Scientist: The target is the MGS-like domain of the carbamoyl phosphate synthase large chain from Streptococcus pyogenes.

Target sequence: SHLSEFGQIVFTIADDSKAEALSLARRFKAIGYQIMATQGTAAYFAEQGLSACLVGKIGDAANDIPTLVRHGHVQAIVNTVGIKRTADKDGQMIRSSAIEQGVPLFTALDTAKAMLTVLESRCFNIEAI

Starting minibinder: MNKNEKQILRVTVKVSKEEGGEPVKTNILETDVTGMSKREKLKELHKLLIKGFSIAMSVMIDKGLKYAEVKLGDKTHNLDLPQ

Computed backbone of the complex, before any changes:
């Protein structure tokens, strides 16, 4: 595991959103982020040709999401919960860890997509004070 | 660039009930990038924008609001909460 230019984006995505999330993950990778994903999401991405680094199981101190977040390289977490899957222990722990450590959390892919469009533009203004 | 001039990245987040309406919540995020390389400034810009969009989403959800502006300098990016 090594750092990309901008750090890591963690994807943990319900089945019904994985295709849309894959499109976003490809775009994040293209602009310089390392893509991390939980097991099911990483497997889906790999089947579609996107290699993502696997986030360790909850409780694996070296590589689980709470540990990765504490290391300070995770820039955002993109997490969706499926319509048919209302109880998600891992997802809840992921969301709680993001809140605790102040890591930006995106639970709506449209918001992540809007943000990504802006990041891809590479335009910014600097205000002099 | 003036040698004594500070360089501040500023992201303003405004969340409202109506598109273009009065903000219910305004957040201003700033990062001092004075003296940073172009590459370092770009990294800081990414961090600040990501945080801004995350705050916009969180406030929209928490307050049941549909519209946000995320502005970097003069450039404004509108966000609607999906239905």
């Amino acid at each position: 595991s090594h750092l990309s230019e901008f750090g890591q984006i963690v994807f943990t995505i319900a089945d019904d959103s994985k295709a849309e999330a894959l499109s976003l993950a490809r775009r994040f990778k293209a602009i310089g982020y390392q893509i991390m994903a939980t097991q099911g999401t990483a497997a889906y991405f790999a089947e579609q040709g996107l290699s993502a680094c696997l986030v360790g199981k909850i409780g694996d101190a070296a590589n689980d999401i709470p540990t990765l977040v504490r290391h300070g390289h995770v820039q955002a977490i993109v997490n969706t919960v499926g319509i048919k899957r209302t109880a998600d222990k891992d997802g809840q722990m992921i969301r709680s860890s993001a809140i605790e450590q102040g890591v930006p959390l995106f639970t709506a892919l449209d918001t992540a997509k809007a943000m990504l469009t802006v990041l891809e533009s590479r335009c910014f203004n600097i205000e002099a004070i | 660039m003036n040698k004594n001039e500070k360089q501040i990245l500023r992201v303003t987040v405004k969340v409202s009930k109506e598109e273009g309406g009065e903000p219910v919540k305004t957040n201003i995020l700033e990062t001092d990038v004075t003296g940073m390389s172009k590459r370092e400034k770009l990294k800081e810009l990414h961090k600040l924008l990501i945080k801004g969009f995350s705050i916009a989403m969180s406030v929209m959800i928490d307050k049941g609001l549909k519209y946000a502006e995320v502005k970097l300098g003069d450039k404004t990016h509108n966000l609607d909460l999906p239905q």

All structures and binding outcomes here are computer predictions, not measurements.

The binder's F53, in helix 1, rests against target F106, A114, M115 and V118. Would swapping the starting design for the F53M variant improve predicted binding?

Colleague: No, a large setback. Methionine keeps only target M115 and V118, and binder L79 loses target T111. The broad aromatic ring probably covers this hydrophobic patch better than a slender chain.

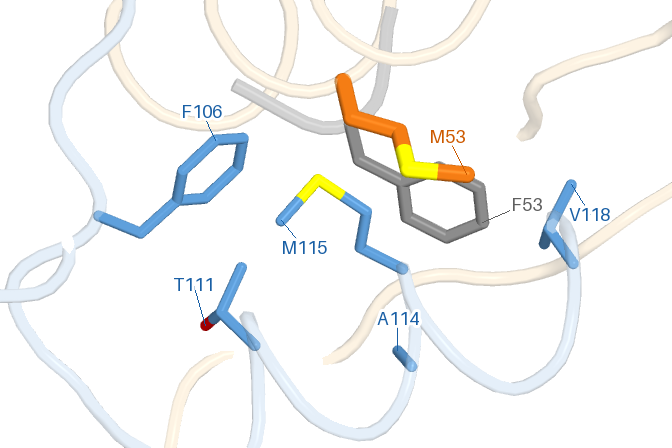
F53M, with the old side chain gray, the new one orange, and target F106, T111, A114, M115 and V118 blue. Only one of the repeated predictions is pictured each time, with dashes for its possible hydrogen bonds; the text counts only contacts that most of the models share.

Scientist: Binder loop residue E5 touches target A128. Is the binder predicted to be weaker or stronger with E5R?

Colleague: Neither. Arginine finds no steady partner, and binder K43 and P82 lose touch with target E5 and D110, respectively. Those contacts seem dispensable.

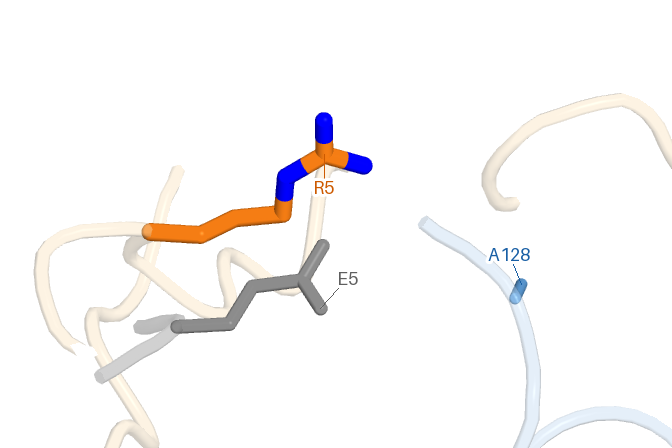
E5R beside target A128.

Scientist: In binder helix 1, I50 nestles among target Y33, P104, F106 and M115. Is I50Y a predicted upgrade over the running best?

Colleague: No, it's a steep downgrade. Tyrosine keeps target P104 and F106 and hydrogen-bonds to the L105 backbone, but the binder shifts, and its R39 loses a salt bridge to target E5. The ring is probably too bulky here.

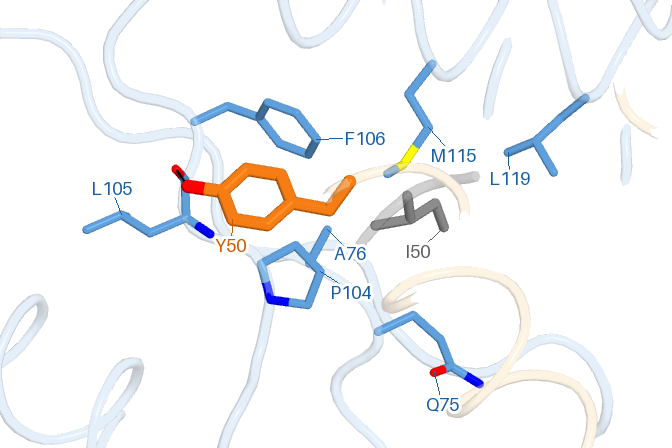
I50Y with target Q75, P104, L105, F106 and M115.

Scientist: Binder loop residue K6 only grazes target A128 and I129. Is modelled binding better after K6R, or not?

Colleague: Not better; essentially unchanged. Arginine just brushes target A128, so this swap of positive side chains probably has little to act on.

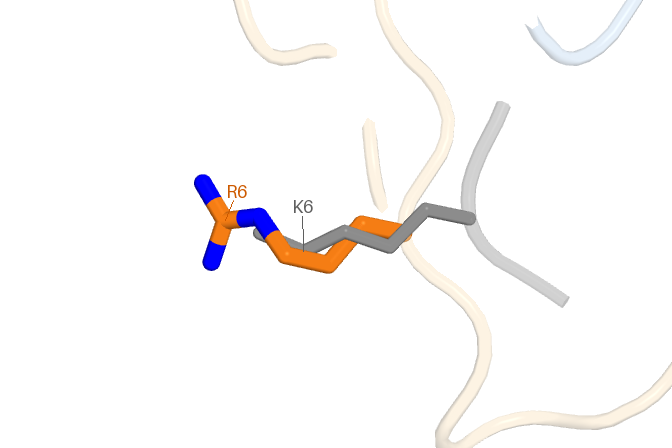
K6R, with no target residue near enough to draw.

Scientist: L72, on binder strand 3, leans on target F124. What would you expect from L72K?

Colleague: Expect weaker binding, likely. Lysine trades that contact for hydrogen bonds to target S121 and the C123 backbone. Its positive charge may be unwelcome near target R122.

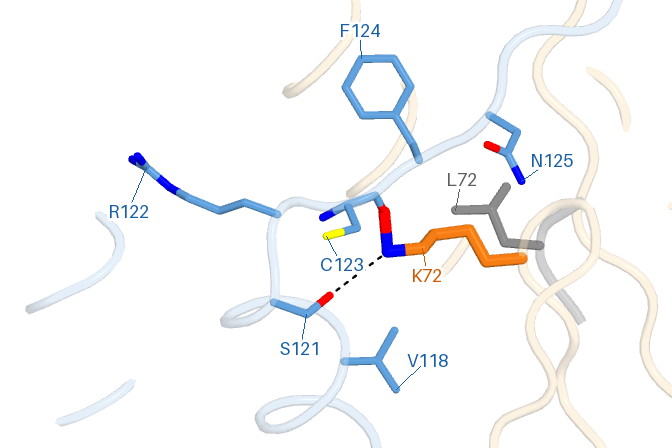
L72K with target S121, R122, C123 and F124.

Scientist: Would replacing that same leucine with glutamate, L72E, improve on the running best?

Colleague: Yes, a predicted improvement, and it becomes the running best. Binder E72 forms a salt bridge with target R122, which also gains packing from binder L42 and L45, although binder K75 now lies near its like charge. Since lysine has the opposite effect, charge complementarity is the likely reason.

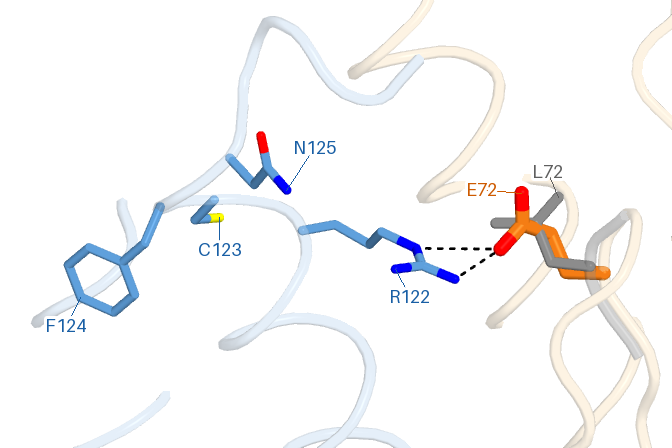
L72E with target R122, C123, F124 and N125.

Scientist: M57, in binder helix 1, lies against target F106, T107 and T111. Weaker or stronger with M57L?

Colleague: Neither, by prediction. Leucine keeps those partners and adds target A108, while binder F53 reaches target T111. A little extra nonpolar contact apparently adds no advantage here.

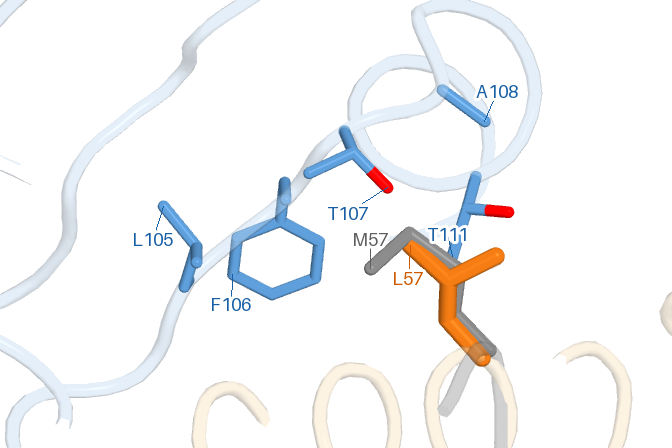
M57L with target F106, T107, A108 and T111.

Scientist: Binder I50 now touches target L119 as well as Y33, P104, F106 and M115. Is I50W an upgrade?

Colleague: No, it's a large predicted downgrade. Tryptophan reaches more target residues, including I9 and F28, and hydrogen-bonds to Y33. But the binder moves, and its S54 loses both target F106 and a hydrogen bond to the L105 backbone. As with tyrosine, a big ring seems to unseat the helix.

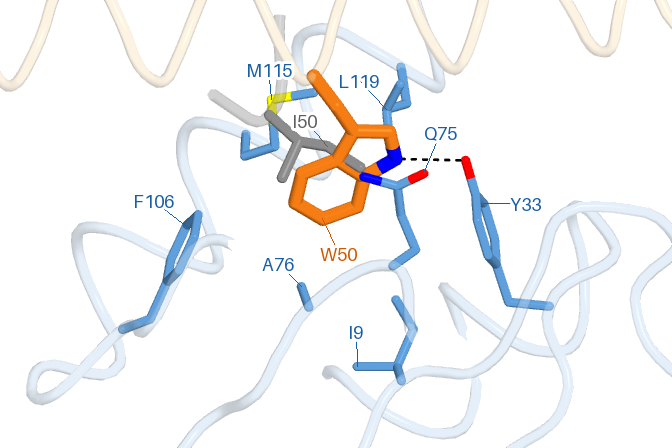
I50W with target I9, Y33, F106, M115 and L119.

Scientist: I50L+E72A changes both that isoleucine and the binder glutamate paired with target R122. Is computed binding better, or not?

Colleague: Not. It's worse. Leucine exchanges target Y33 for Q75, alanine offers only a backbone hydrogen bond to target R122, and binder F53 loses target A114. The missing salt bridge is a plausible cause, but this design cannot separate the two mutations.

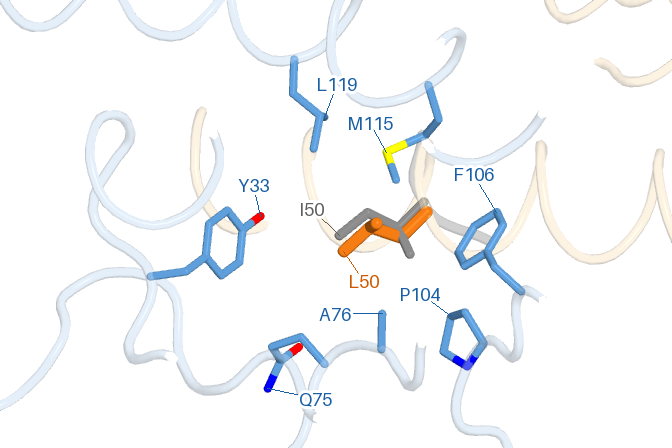
I50L with target Y33, Q75, P104, F106 and M115.

Scientist: S54, in binder helix 1, touches target P104 and F106 and hydrogen-bonds to the L105 backbone. What would you expect from S54D?

Colleague: Expect much weaker binding. The binder cannot be placed reliably, so there are no new contacts to interpret. Burying a charge where a small hydroxyl meets the target backbone may be too costly.

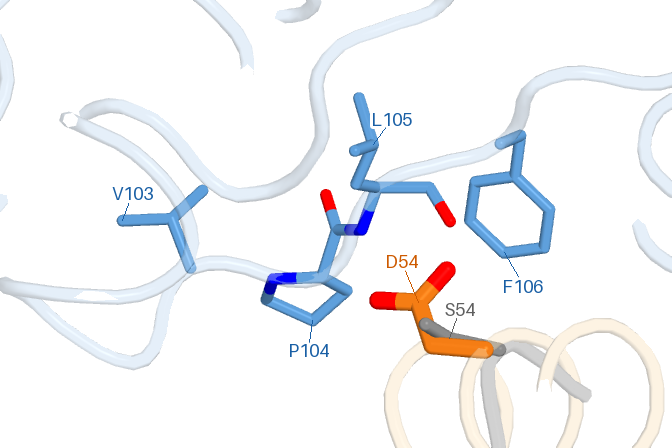
S54D, laid onto the earlier design's pose, with target V103, P104, L105 and F106.

Scientist: H46, on the same binder helix, contacts target F6 and L119 and both touches and hydrogen-bonds to Y33. Would switching to H46K improve predicted binding?

Colleague: No, a major setback. Lysine retains target F6 and L119, but both it and binder I50 lose target Y33. Histidine probably supplies a ring shape and bonding geometry that a flexible, charged chain cannot.

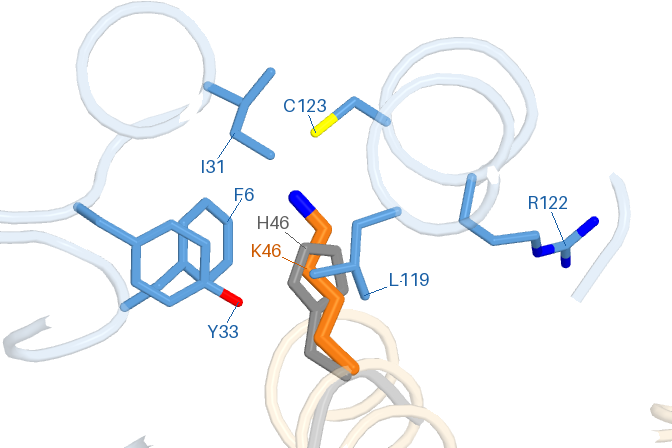
H46K with target F6, I31, Y33 and L119.

Scientist: In binder helix 1, L42 meets target F6 and R122, while S54 bonds to the target L105 backbone. Weaker or stronger with L42W+S54Y?

Colleague: Weaker, in the prediction. Tryptophan touches target F6, C123 and I126 but leaves R122. Tyrosine lies along target P104, L105 and F106 without the hydrogen bond. Either mutation could be responsible.

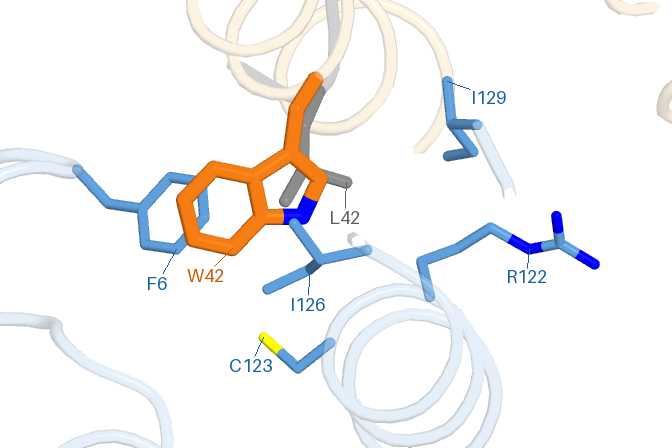
L42W with target F6, R122, C123, I126 and I129.

Scientist: Binder M57 still rests on target F106, T107 and T111. Is M57E an upgrade over the running best?

Colleague: Yes, a predicted upgrade, carried forward with L72E. Glutamate keeps that packing, adds target A108, and hydrogen-bonds to the T107 and A108 backbones and the T107 and T111 side chains. Leucine reaches the same residues without benefit, so the gain likely comes from the carboxylate accepting hydrogen bonds.

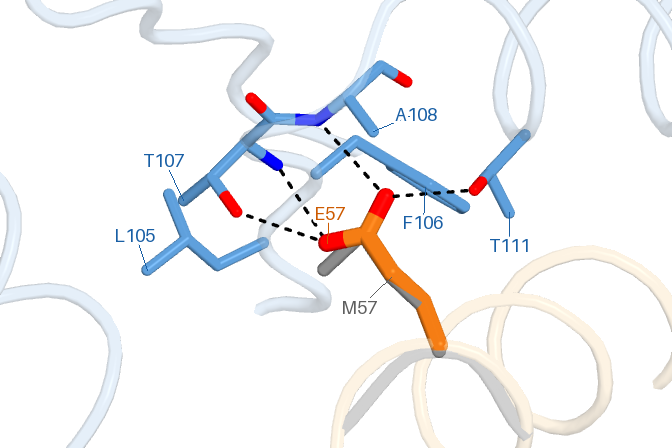
M57E with target F106, T107, A108 and T111.

Scientist: Binder R39, in helix 1, pairs with target E5 and touches F124. Binder K75, on strand 4, sits against the similarly charged target R122. Is modelled binding better after R39M+K75Q?

Colleague: Not better; about the same. Methionine has no lasting contact, while glutamine hydrogen-bonds to target R122. Losing a salt bridge and relieving repulsion might cancel, or neither may matter much.

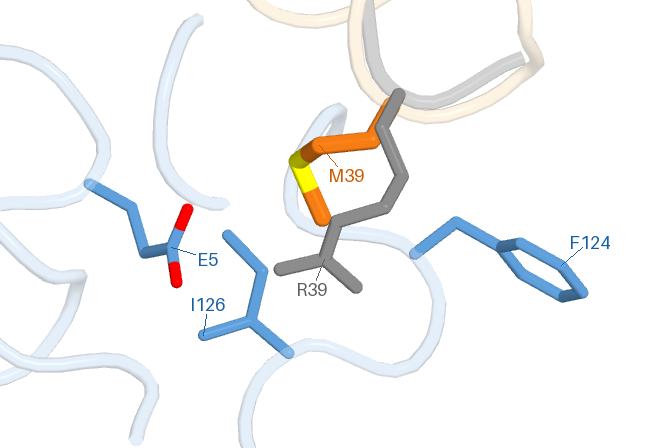
R39M with target E5, F124 and I126.

Scientist: L79, on binder strand 4, touches target T111. What would you expect from L79H?

Colleague: Expect roughly unchanged binding. Histidine makes no steady target contact, suggesting that the leucine contributes little.

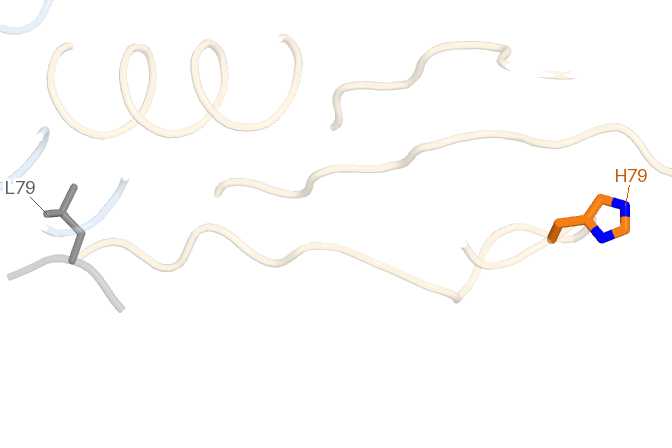
L79H, with the old binder laid onto the new pose.

Scientist: Back at binder I50, among target Y33, P104, F106, M115 and L119, would I50M improve predicted binding?

Colleague: No, it's a lateral change. Methionine gives up target F106 and picks up Q75 and A76. Its flexible chain can probably adapt where the aromatic rings cannot.

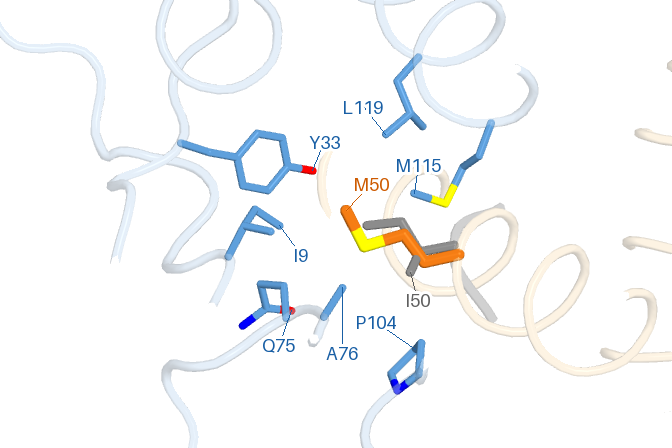
I50M with target Y33, Q75, A76, P104, M115 and L119.

Scientist: Binder L42 now contacts target F6, R122, C123 and F124. Weaker or stronger with L42M?

Colleague: Neither, as modelled. Methionine keeps all but target C123, so a similarly sized hydrophobic chain appears sufficient.

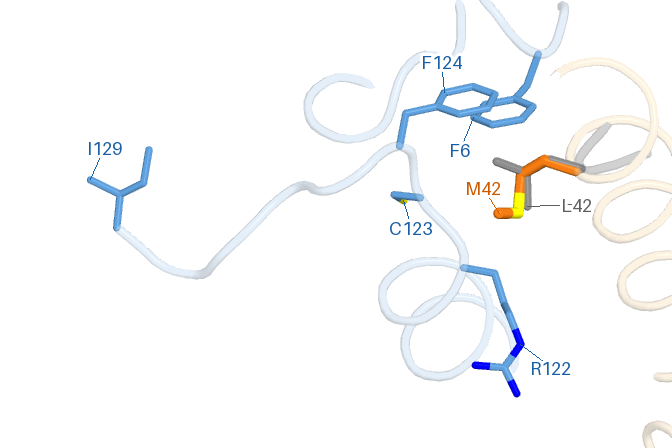
L42M with target F6, R122, C123 and F124.

Scientist: On binder strand 4, K75 remains beside target R122, while D80 has no regular target partner. Is K75E+D80K an upgrade?

Colleague: Yes, it's a predicted upgrade and the new running best. Neither new side chain holds a target contact, though binder R39 and K41 gain target I126 and I129, respectively. Removing repulsion near target R122 may help, but the contacts don't clearly explain the gain, and neither mutation can take sole credit.

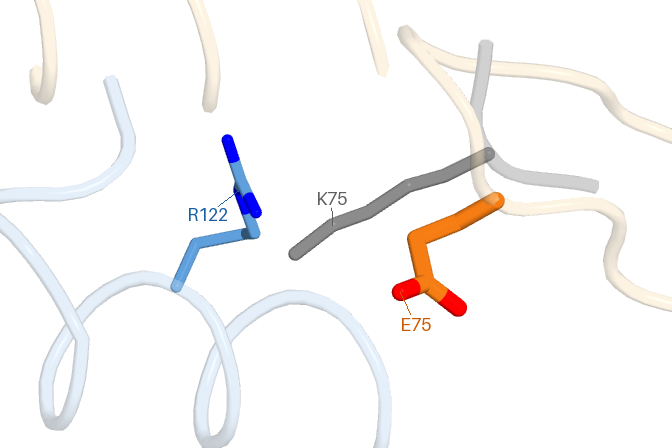
K75E with target R122.

Scientist: L45, in binder helix 1, lies against target R122 and I129. Is computed binding better after L45E, or not?

Colleague: Not better; about level. Glutamate forms a salt bridge with target R122 but leaves I129. Binder K41 and L42 also lose target I129, and binder R39 loses target I126. The lost packing may offset the new attraction.

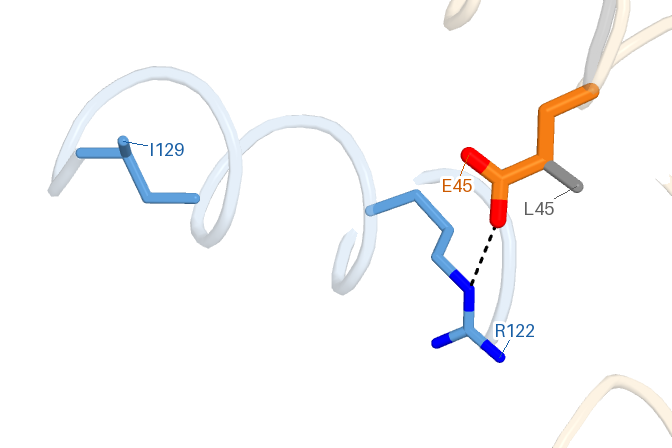
L45E with target R122 and I129.

Scientist: Which design is best overall?

Colleague: The one carrying M57E+L72E+K75E+D80K. Its predicted binding is far better than the starting design's, and its interface is modelled with confidence.

Its sequence: MNKNEKQILRVTVKVSKEEGGEPVKTNILETDVTGMSKREKLKELHKLLIKGFSIAESVMIDKGLKYAEVKEGDETHNLKLPQ

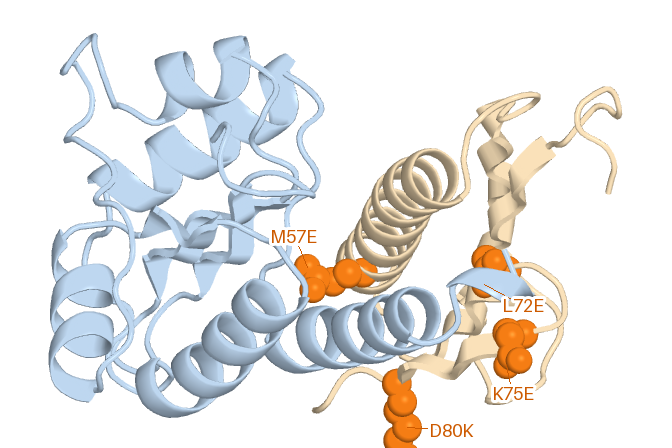
The whole final complex, with the target pale blue, the binder pale orange and side chains that differ from the start as orange spheres.

Scientist: So what does this target want from a binder?

Colleague: The predictions favor a helix laid across the target's hydrophobic surface around F106, M115, V118 and L119. On the binder, that means an aromatic ring at F53 and a medium-sized nonpolar chain, isoleucine or methionine, at 50. Well-placed polar groups flank them: H46 for target Y33, a small hydroxyl at S54 for the target L105 backbone, and E57 for target T107, A108 and T111. The predictions also favor glutamate at binder 72, facing target R122, and binder E75 and K80 taken together.

They disfavor large rings at binder 50, methionine at 53, aspartate at 54, and lysine at 46 or 72. Binder positions 5, 6 and 79 tolerate the mutations tried. Added contacts seem to pay only when their chemistry suits the site and the helix keeps its existing fit.